# Redesigning a minibinder for a MarR family regulator

The target is a MarR family winged helix-turn-helix transcriptional regulator from Pseudomonadota.

Target sequence: MTFDLNQFIPYRLSVAAAAVSRRFAARYAAEAGLSIPEWRVLAHLGAAQAVSIRDITARVNLDKSVVSRAASRLERSGLVEKSGHQGDQRLISLQLTPAGQALMQRLTRIAEGFQAELLAELGDEATPLLRALERLGGLPHPTGDRAEDRPGDRIGQSIA

Starting minibinder: SSNSFYEPKDNEYLSKYKKVLKEFKRGSDDEEELYDLLDKVNGLKEFIRTFKDFMDPKLAKEQMKILYSIEKKLDKKLKKVQS

In silico complex, binder last:
């Protein structure tokens, strides 16, 4: 039996994720002229307080140089501000400006609309797909007697 | 054959990689063109990072090394233009 990469779930997931990400990227590029790294930096800052470039780099699956360049471009656009301590100038923290927060509110609505479009395209397959992604992406940890009362608990209750 | 690695059927990746090499060789001192090319370089690096387990490891390593070299040179040029 010959291994068929096109039927290999890890590969198929990577292909699907890349394709869906490109479709969404077209939306925020049209809305705000954002590149993918800039979107990822903004989205992370919208969910968290001020963070260092090192912490963002670890979480957005991008190189430090790419994150730094995206942060600098966002700062020049007035969407992000950099700060550091007088005694700790090696650390650069990033946070959203008021303009950045306003943009993130708009981008959140665009993301919600994009999600609704995906669900509509999937139709009856949407719920099974979400369940499958939860099983594959979460910790496979059967909960006790309450597993049936908390669908998706196998992924955990993390905010993803 | 003994090679189990899947060469991506995605001719778009290889076409984009070759375009980036051509654009880099042409050169540019325009800030927006430099940012645009850096964005393309990042996209190719992200592709390799995402699909490296399904690519020829020698090819993935070689192309990633070239992309890092291009990125470093473009970053240096960008900082000159901005100063």
């Amino acid at each position: 039996m010959t291994f068929d990469l096109n039927q290999f779930i890890p590969y198929r997931l990577s292909v699907a994720a890349a394709a869906v990400s490109r479709r969404f990227a077209a939306r925020y590029a049209a809305e705000a002229g954002l590149s993918i790294p800039e979107w990822r930096v903004l989205a992370h800052l919208g969910a968290a307080q001020a963070v260092s470039i090192r912490d963002i780099t670890a979480r957005v699956n991008l190189d430090k140089s790419v994150v730094s360049r995206a942060a600098s471009r966002l700062e020049r656009s007035g969407l992000v501000e950099k700060s550091g301590h007088q005694g700790d100038q090696r650390l650069i923290s990033l946070q959203l400006t008021p303009a950045g927060q306003a943009l993130m509110q708009r981008l959140t609505r665009i993301a919600e609309g994009f999600q609704a479009e995906l669900l509509a395209e999937l139709g009856d397959e949407a719920t099974p797909l979400l369940r499958a992604l939860e099983r594959l992406g979460g910790l496979p940890h059967p909960t006790g007697d309450r597993a049936e009362d908390r669908p998706g608990d196998r992924i955990g209750q993390s905010i993803a | 054959s003994s090679n189990s690695f899947y060469e991506p059927k995605d001719n778009e990746y290889l076409s984009k990689y070759k375009k980036v090499l051509k654009e880099f060789k042409r050169g540019s001192d325009d800030e927006e063109e430099l940012y645009d090319l850096l964005d393309k370089v990042n996209g190719l690096k992200e592709f390799i990072r995402t699909f490296k387990d399904f690519m020829d490891p020698k090819l993935a390593k070689e192309q990633m090394k070239i992309l890092y070299s291009i990125e470093k040179k473009l970053d240096k040029k960008l900082k000159k233009v901005q100063s």

Every structure and binding outcome here comes from computation rather than experiment.

## Step 1: Leu38→Gln + Glu46→Gln + Phe54→Leu + Glu71→Pro

The binder's Leu38 packed against target Arg69, while Glu46 and Glu71 formed salt bridges with target Arg40 and Arg69. Binder Phe54 nestled among the target's Leu5, Phe8, Pro10 and Tyr11.

Under these mutations, predicted affinity fell sharply, and no reliable binding pose emerged. Lost charges, a smaller hydrophobic side chain and a proline inside the third helix could all have contributed.

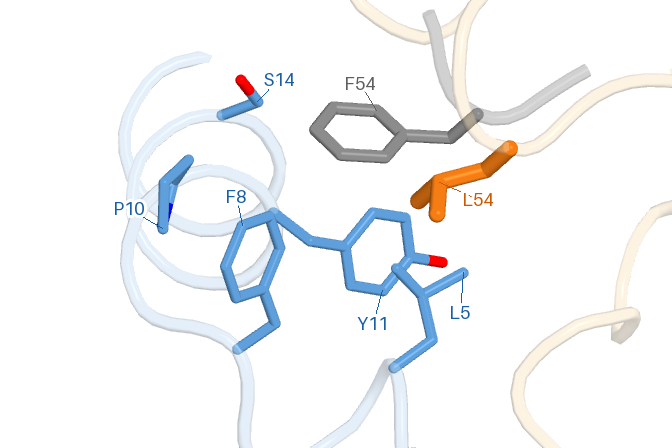
Phe54→Leu beside target Leu5, Phe8, Pro10 and Tyr11, with the old side chain gray, the new one orange and target residues blue. These views use one predicted model apiece and draw its polar contacts as dashes; the text counts only contacts that most of the models share.

## Step 2: Lys45→Tyr + Arg49→Lys + Tyr68→Phe + Gln82→Asn

Lys45 and Arg49 both paired with the target's Asp63, which also hydrogen-bonded to binder Tyr68. Gln82 only grazed target Arg76.

Here's what this set did in the model: it lowered affinity drastically, leaving the binder's position uncertain. Removing a positive charge and a hydroxyl together may have left Asp63 short of partners.

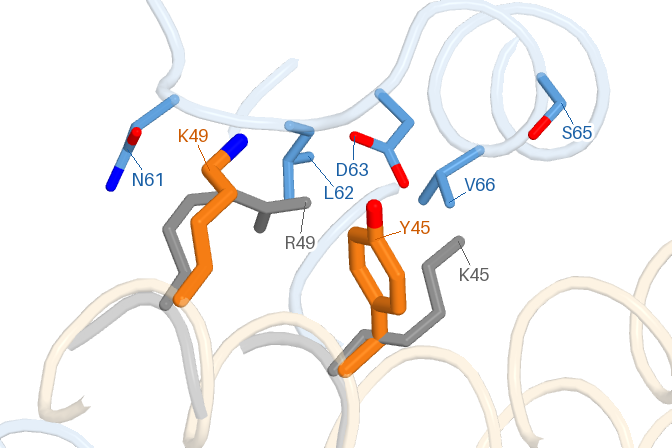
Arg49→Lys and Lys45→Tyr near target Asn61, Leu62 and Asp63.

## Step 3: Tyr35→Gln + Lys45→Ser

Tyr35 lay against target Arg69 and Arg73, and Lys45 bridged to target Asp63.

With this pair, predicted binding came out far weaker than for the starting design, with no dependable pose. Glutamine lacks a flat ring for arginines to rest on, and serine is short and uncharged, so either loss could have mattered.

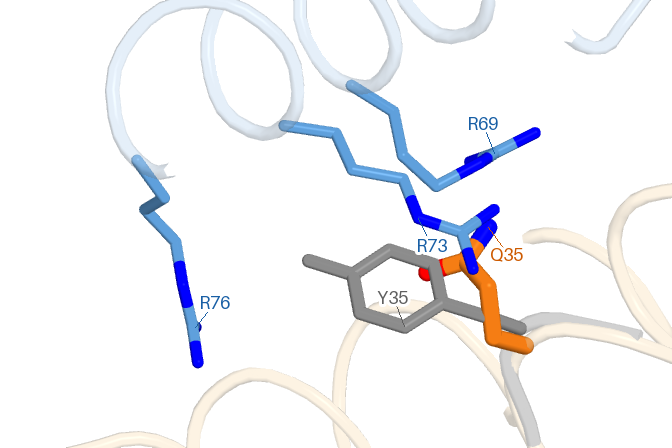
Tyr35→Gln beside target Arg69, Arg73 and Arg76.

## Step 4: Tyr35→Ile + Asp39→Gln

Tyr35 and Asp39 shared the target's Arg73, one through packing and the other through a salt bridge.

Under these two mutations, computed affinity plunged, and the complex could not be placed reliably. Both Tyr35 replacements had now fared badly, suggesting that the ring mattered, though neither was tested alone.

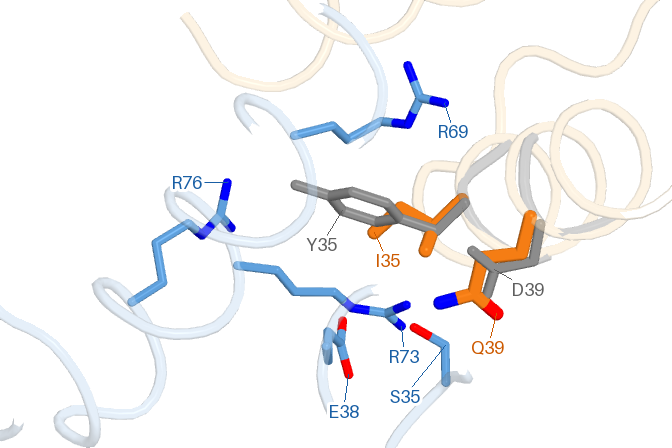
Asp39→Gln and Tyr35→Ile near target Arg69 and Arg73.

## Step 5: Arg49→Glu + Asp75→Glu

Arg49 formed a salt bridge with target Asp63, and Asp75 formed one with target Arg69.

The modelled effect was a steep loss of affinity, again without a trustworthy pose. Glu75 preserved a negative charge, whereas Glu49 would put an acid opposite Asp63, making the reversal the likelier cause.

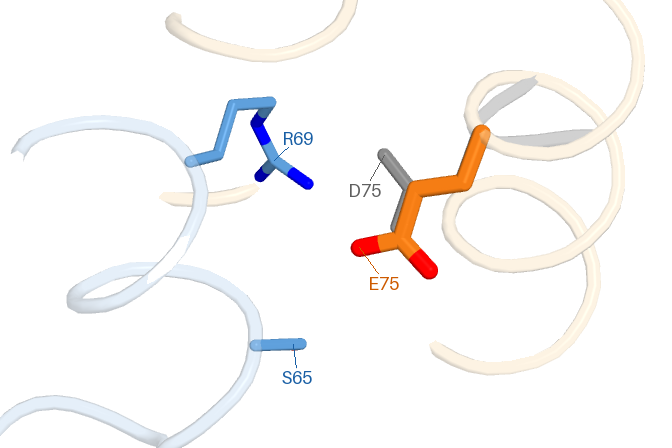
Asp75→Glu beside target Ser65 and Arg69.

## Step 6: Phe5→Tyr + Ser28→Thr + Asn42→Asp + Arg49→Lys

Phe5 and Ser28 had no lasting target contacts. Asn42 packed against target Val66, and Arg49 paired with target Asp63.

With these four, predicted binding came out stronger than for the starting design, and this became the best design so far. Asp42 kept the Val66 contact and added a salt bridge to target Arg69, a plausible but unisolated source of the gain. Lys49 still reached Asp63, Tyr5 brushed target Leu5, and Thr28 stayed out of the interface.

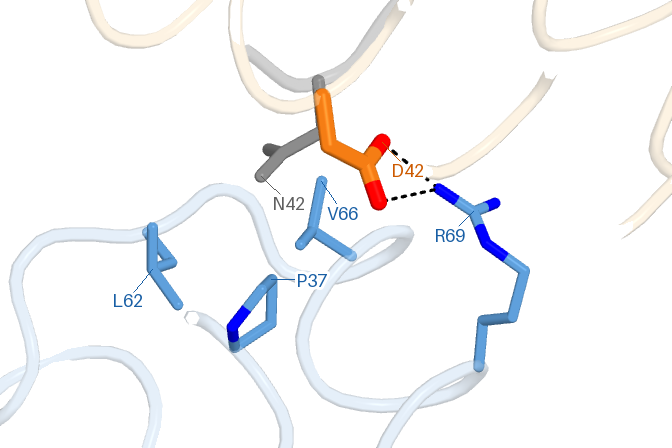
Asn42→Asp near target Val66 and Arg69.

## Step 7: Glu46→Arg + Lys49→Pro + Phe51→Tyr + Phe54→Tyr

Glu46 and Lys49 bridged to target Arg40 and Asp63. Phe51 rested on the target's Tyr11, Ser14, Val15 and Ala18, and Phe54 covered the neighboring hydrophobic patch.

Under this set, predicted affinity collapsed, and no convincing pose remained. Suspects included arginine facing arginine, proline disrupting the second helix, and hydroxyls entering largely nonpolar surroundings.

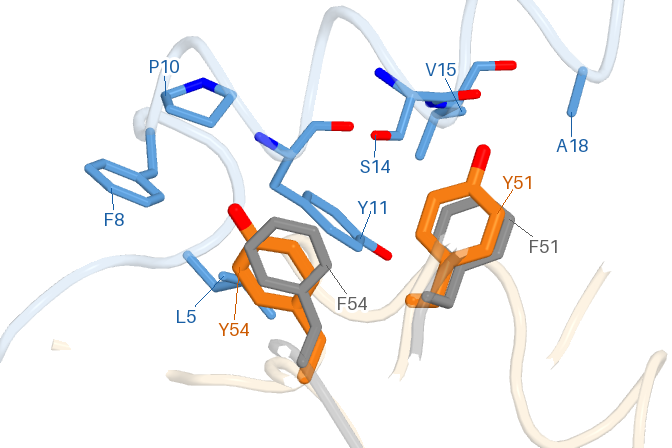
Phe51→Tyr and Phe54→Tyr near target Phe8, Tyr11, Val15 and Ala18.

## Step 8: Glu46→Leu + Asp75→Glu

The two original acids formed salt bridges with target Arg40 and Arg69, respectively.

Here's what the pair did: it left predicted affinity about unchanged, so it was not kept. Leu46 packed against target Leu62, perhaps compensating for the lost bridge, while binder Tyr68 stopped packing on Asp63. Glu75 still paired with Arg69, which pointed further toward Arg49→Glu as the trouble in step 5.

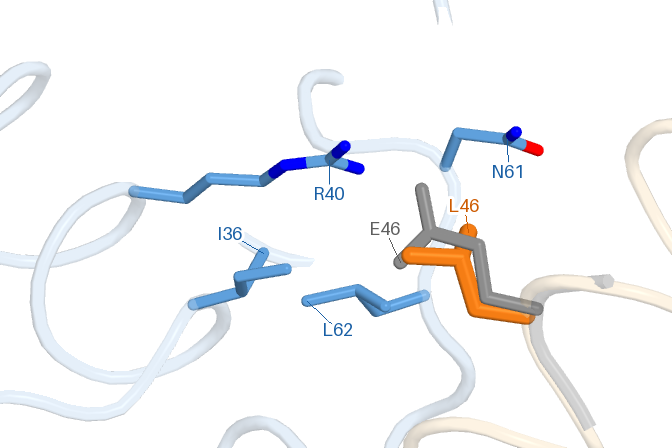
Glu46→Leu among target Ile36, Arg40, Asn61 and Leu62.

## Step 9: Thr50→Leu + Phe51→Tyr

Thr50 lightly touched target Ser14, beside Phe51's broader contact with the same helix.

With both mutations, modelled binding came out weaker than for the best design so far. Leu50 made no lasting contact. Tyr51 hydrogen-bonded to the backbone of target Ser14 and Val15 but no longer packed on Val15 or Ala18. The polar bonds may have been a poor trade for that hydrophobic contact.

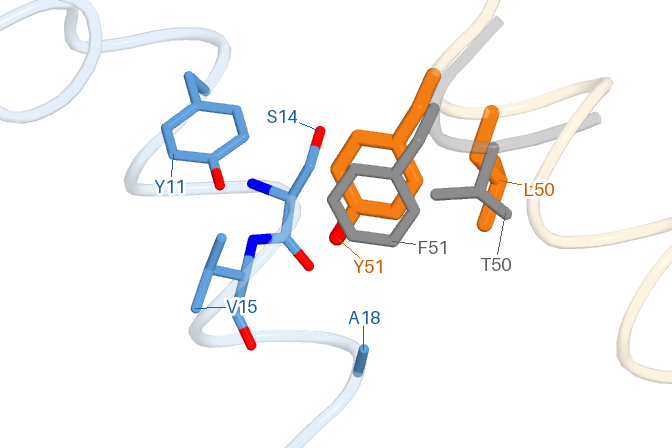
Phe51→Tyr and Thr50→Leu against target Tyr11, Ser14, Val15 and Ala18.

## Step 10: Asn11→Trp + Lys49→Thr + Phe51→Thr + Tyr68→Lys

Binder Asn11 had no regular target partner. Lys49 and Tyr68 both engaged target Asp63, and Phe51 packed around target Val15.

Under these mutations, computed affinity dropped heavily. None of the new residues held a target contact, and binder Lys16 ended up near the like-charged target Arg22. Weakening two separate patches at once probably explained the loss.

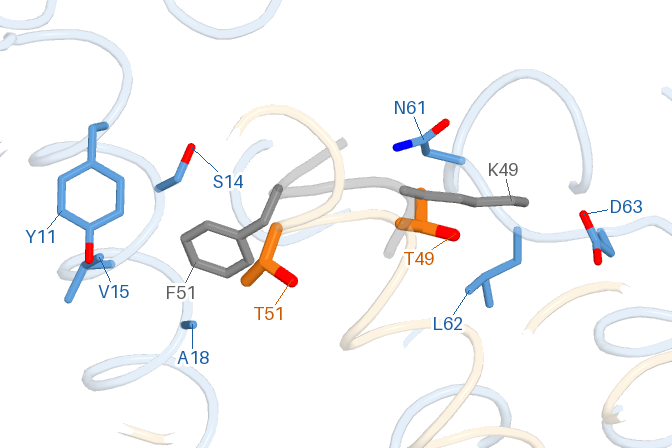
Phe51→Thr and Lys49→Thr with target Tyr11, Val15, Ala18 and Asp63.

## Step 11: Tyr5→Phe + Phe54→Gln

Tyr5 grazed target Leu5, while Phe54 packed on the target's Leu5, Phe8, Pro10 and Tyr11.

The predicted effect was a large fall in affinity. Phe5 packed on target Phe3, but Gln54 retained only Leu5. Since Phe5 merely restored the starting residue, replacing a ring with a polar amide at 54 was the likelier cause.

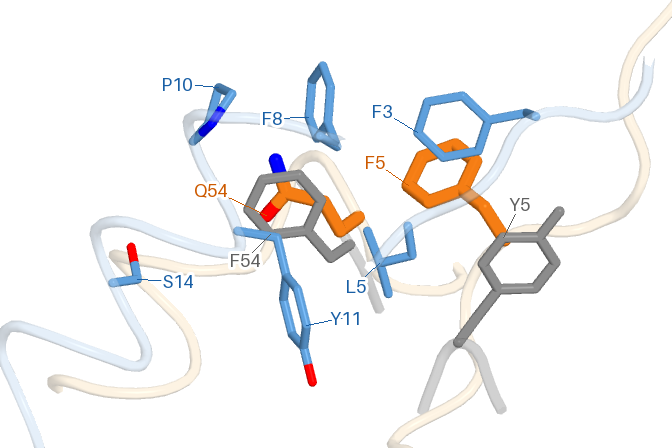
Phe54→Gln and Tyr5→Phe near target Phe3, Leu5, Phe8 and Tyr11.

## Step 12: Pro8→Ile + Met64→Lys

Binder Pro8 made only glancing contact with target Tyr11, and Met64 had no steady partner.

With this pair, predicted binding came out stronger, giving a new best design so far. Neither new residue gained a contact, but others shifted. Binder Tyr5 packed on target Phe3, Lys9 packed on target Tyr11, and Lys49 hydrogen-bonded to the backbone of target Asn61. Meanwhile, Phe51 let go of Tyr11 and Tyr68 left Asp63. Removing proline may have let the first helix settle differently, though the contacts offered no clear explanation.

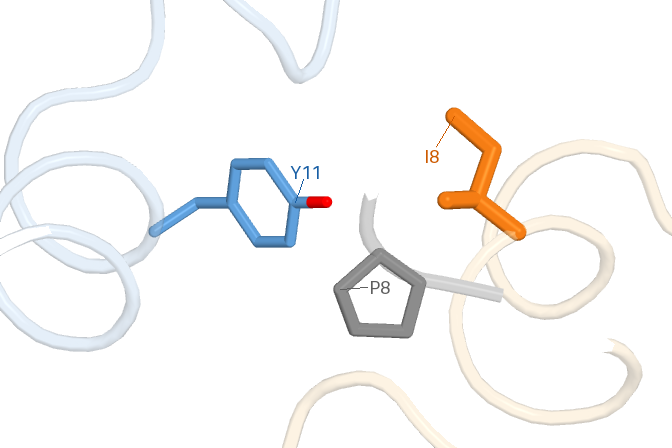
Pro8→Ile beside target Tyr11.

## Step 13: Glu46→Lys + Glu71→Pro

Glu46 paired with target Arg40. Glu71 bridged to target Arg69 and hydrogen-bonded to target Ser65.

Under these mutations, predicted affinity tumbled, with no credible pose. Lys46 could repel Arg40, while Pro71 would erase both of Glu71's interactions and probably distort its helix.

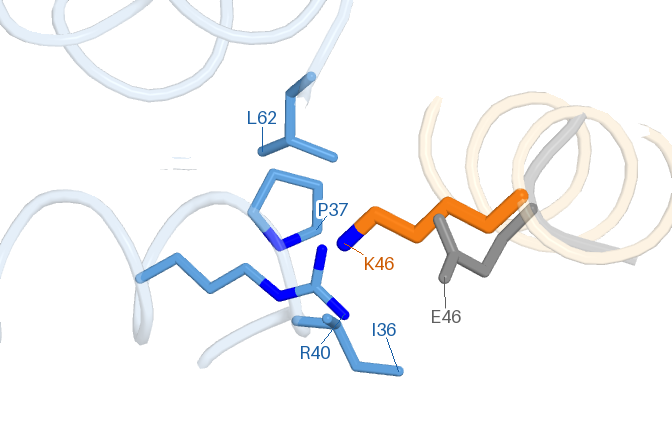
Glu46→Lys near target Ile36, Pro37, Arg40 and Leu62.

## Step 14: Tyr5→Arg + Glu31→Thr + Lys49→Pro + Phe51→Asn

Tyr5 packed on target Phe3 and Leu5, and Glu31 bridged to target Arg76. Lys49 held target Asn61 and Asp63, while Phe51 covered target Ser14, Val15 and Ala18.

Here's what these did in the model: they lowered affinity greatly. Arg5 and Pro49 had no lasting contacts, Thr31 only skimmed Arg76, and Asn51 hydrogen-bonded to Ser14. A new bridge from binder Glu32 to target Arg73 apparently could not offset so many losses.

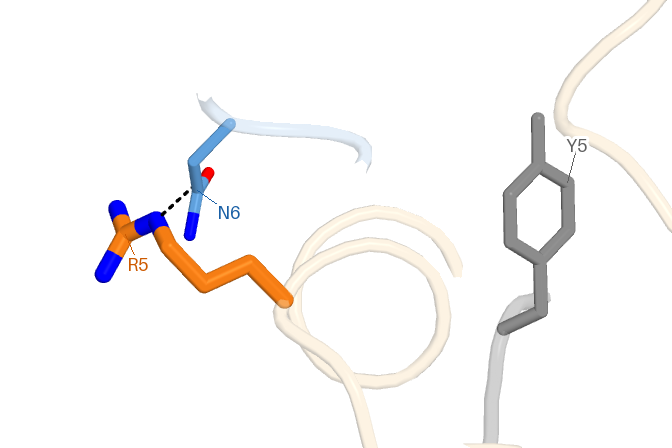
Tyr5→Arg with target Asn6.

## Step 15: Leu37→Ile + Glu46→Leu

Leu37 made no steady target contact, and Glu46 formed its salt bridge with target Arg40.

With this pair, predicted binding came out stronger than for the best design so far, and both mutations were kept. Leu46 packed against Arg40, whose long side chain offers some nonpolar surface. Ile37 stayed out of the interface, and Lys49 lost its hydrogen bond to Asn61. Leu46 had brought no net gain in step 8, so the benefit may have depended on the mutations around it.

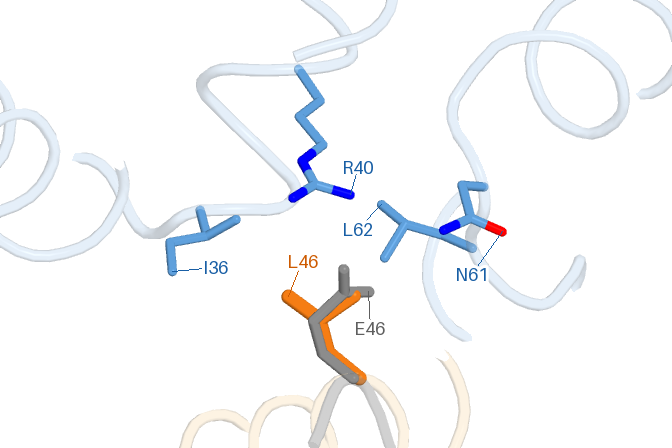
Glu46→Leu near target Ile36, Arg40 and Leu62.

## What this target wants from a binder

The best design overall combined steps 6, 12 and 15. It had a confidently modelled interface and was predicted to bind far better than the start.

Final minibinder: SSNSYYEIKDNEYLSKYKKVLKEFKRGTDDEEELYDILDKVDGLKLFIKTFKDFMDPKLAKEQKKILYSIEKKLDKKLKKVQS

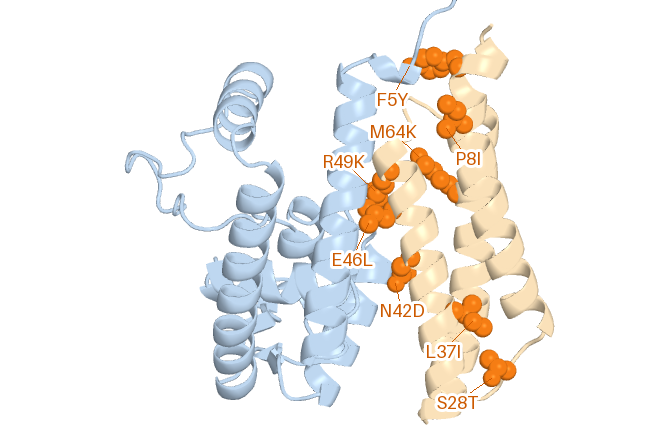
The final complex, with the target pale blue, the binder pale orange and side chains that differ from the start as orange spheres.

The predictions favor phenylalanine at binder positions 51 and 54, the first against target Ser14, Val15 and Ala18, the second against Leu5, Phe8, Pro10 and Tyr11. A ring at binder position 5 extends this packing to target Phe3.

Around target Arg69 and Arg73, they favor acids at binder positions 39, 42, 71 and 75, supported by packing from Tyr35 and Leu38. Target Asp63 is best met by positive side chains at 45 and 49. Position 46 accepts glutamate or leucine beside target Arg40, and binder Tyr68's contacts appear dispensable.

The predictions argue against polar replacements for the two phenylalanines, like charges facing Asp63 or Arg40, and prolines at 49 or 71. Because mutations always came in groups, each of these preferences remains an inference.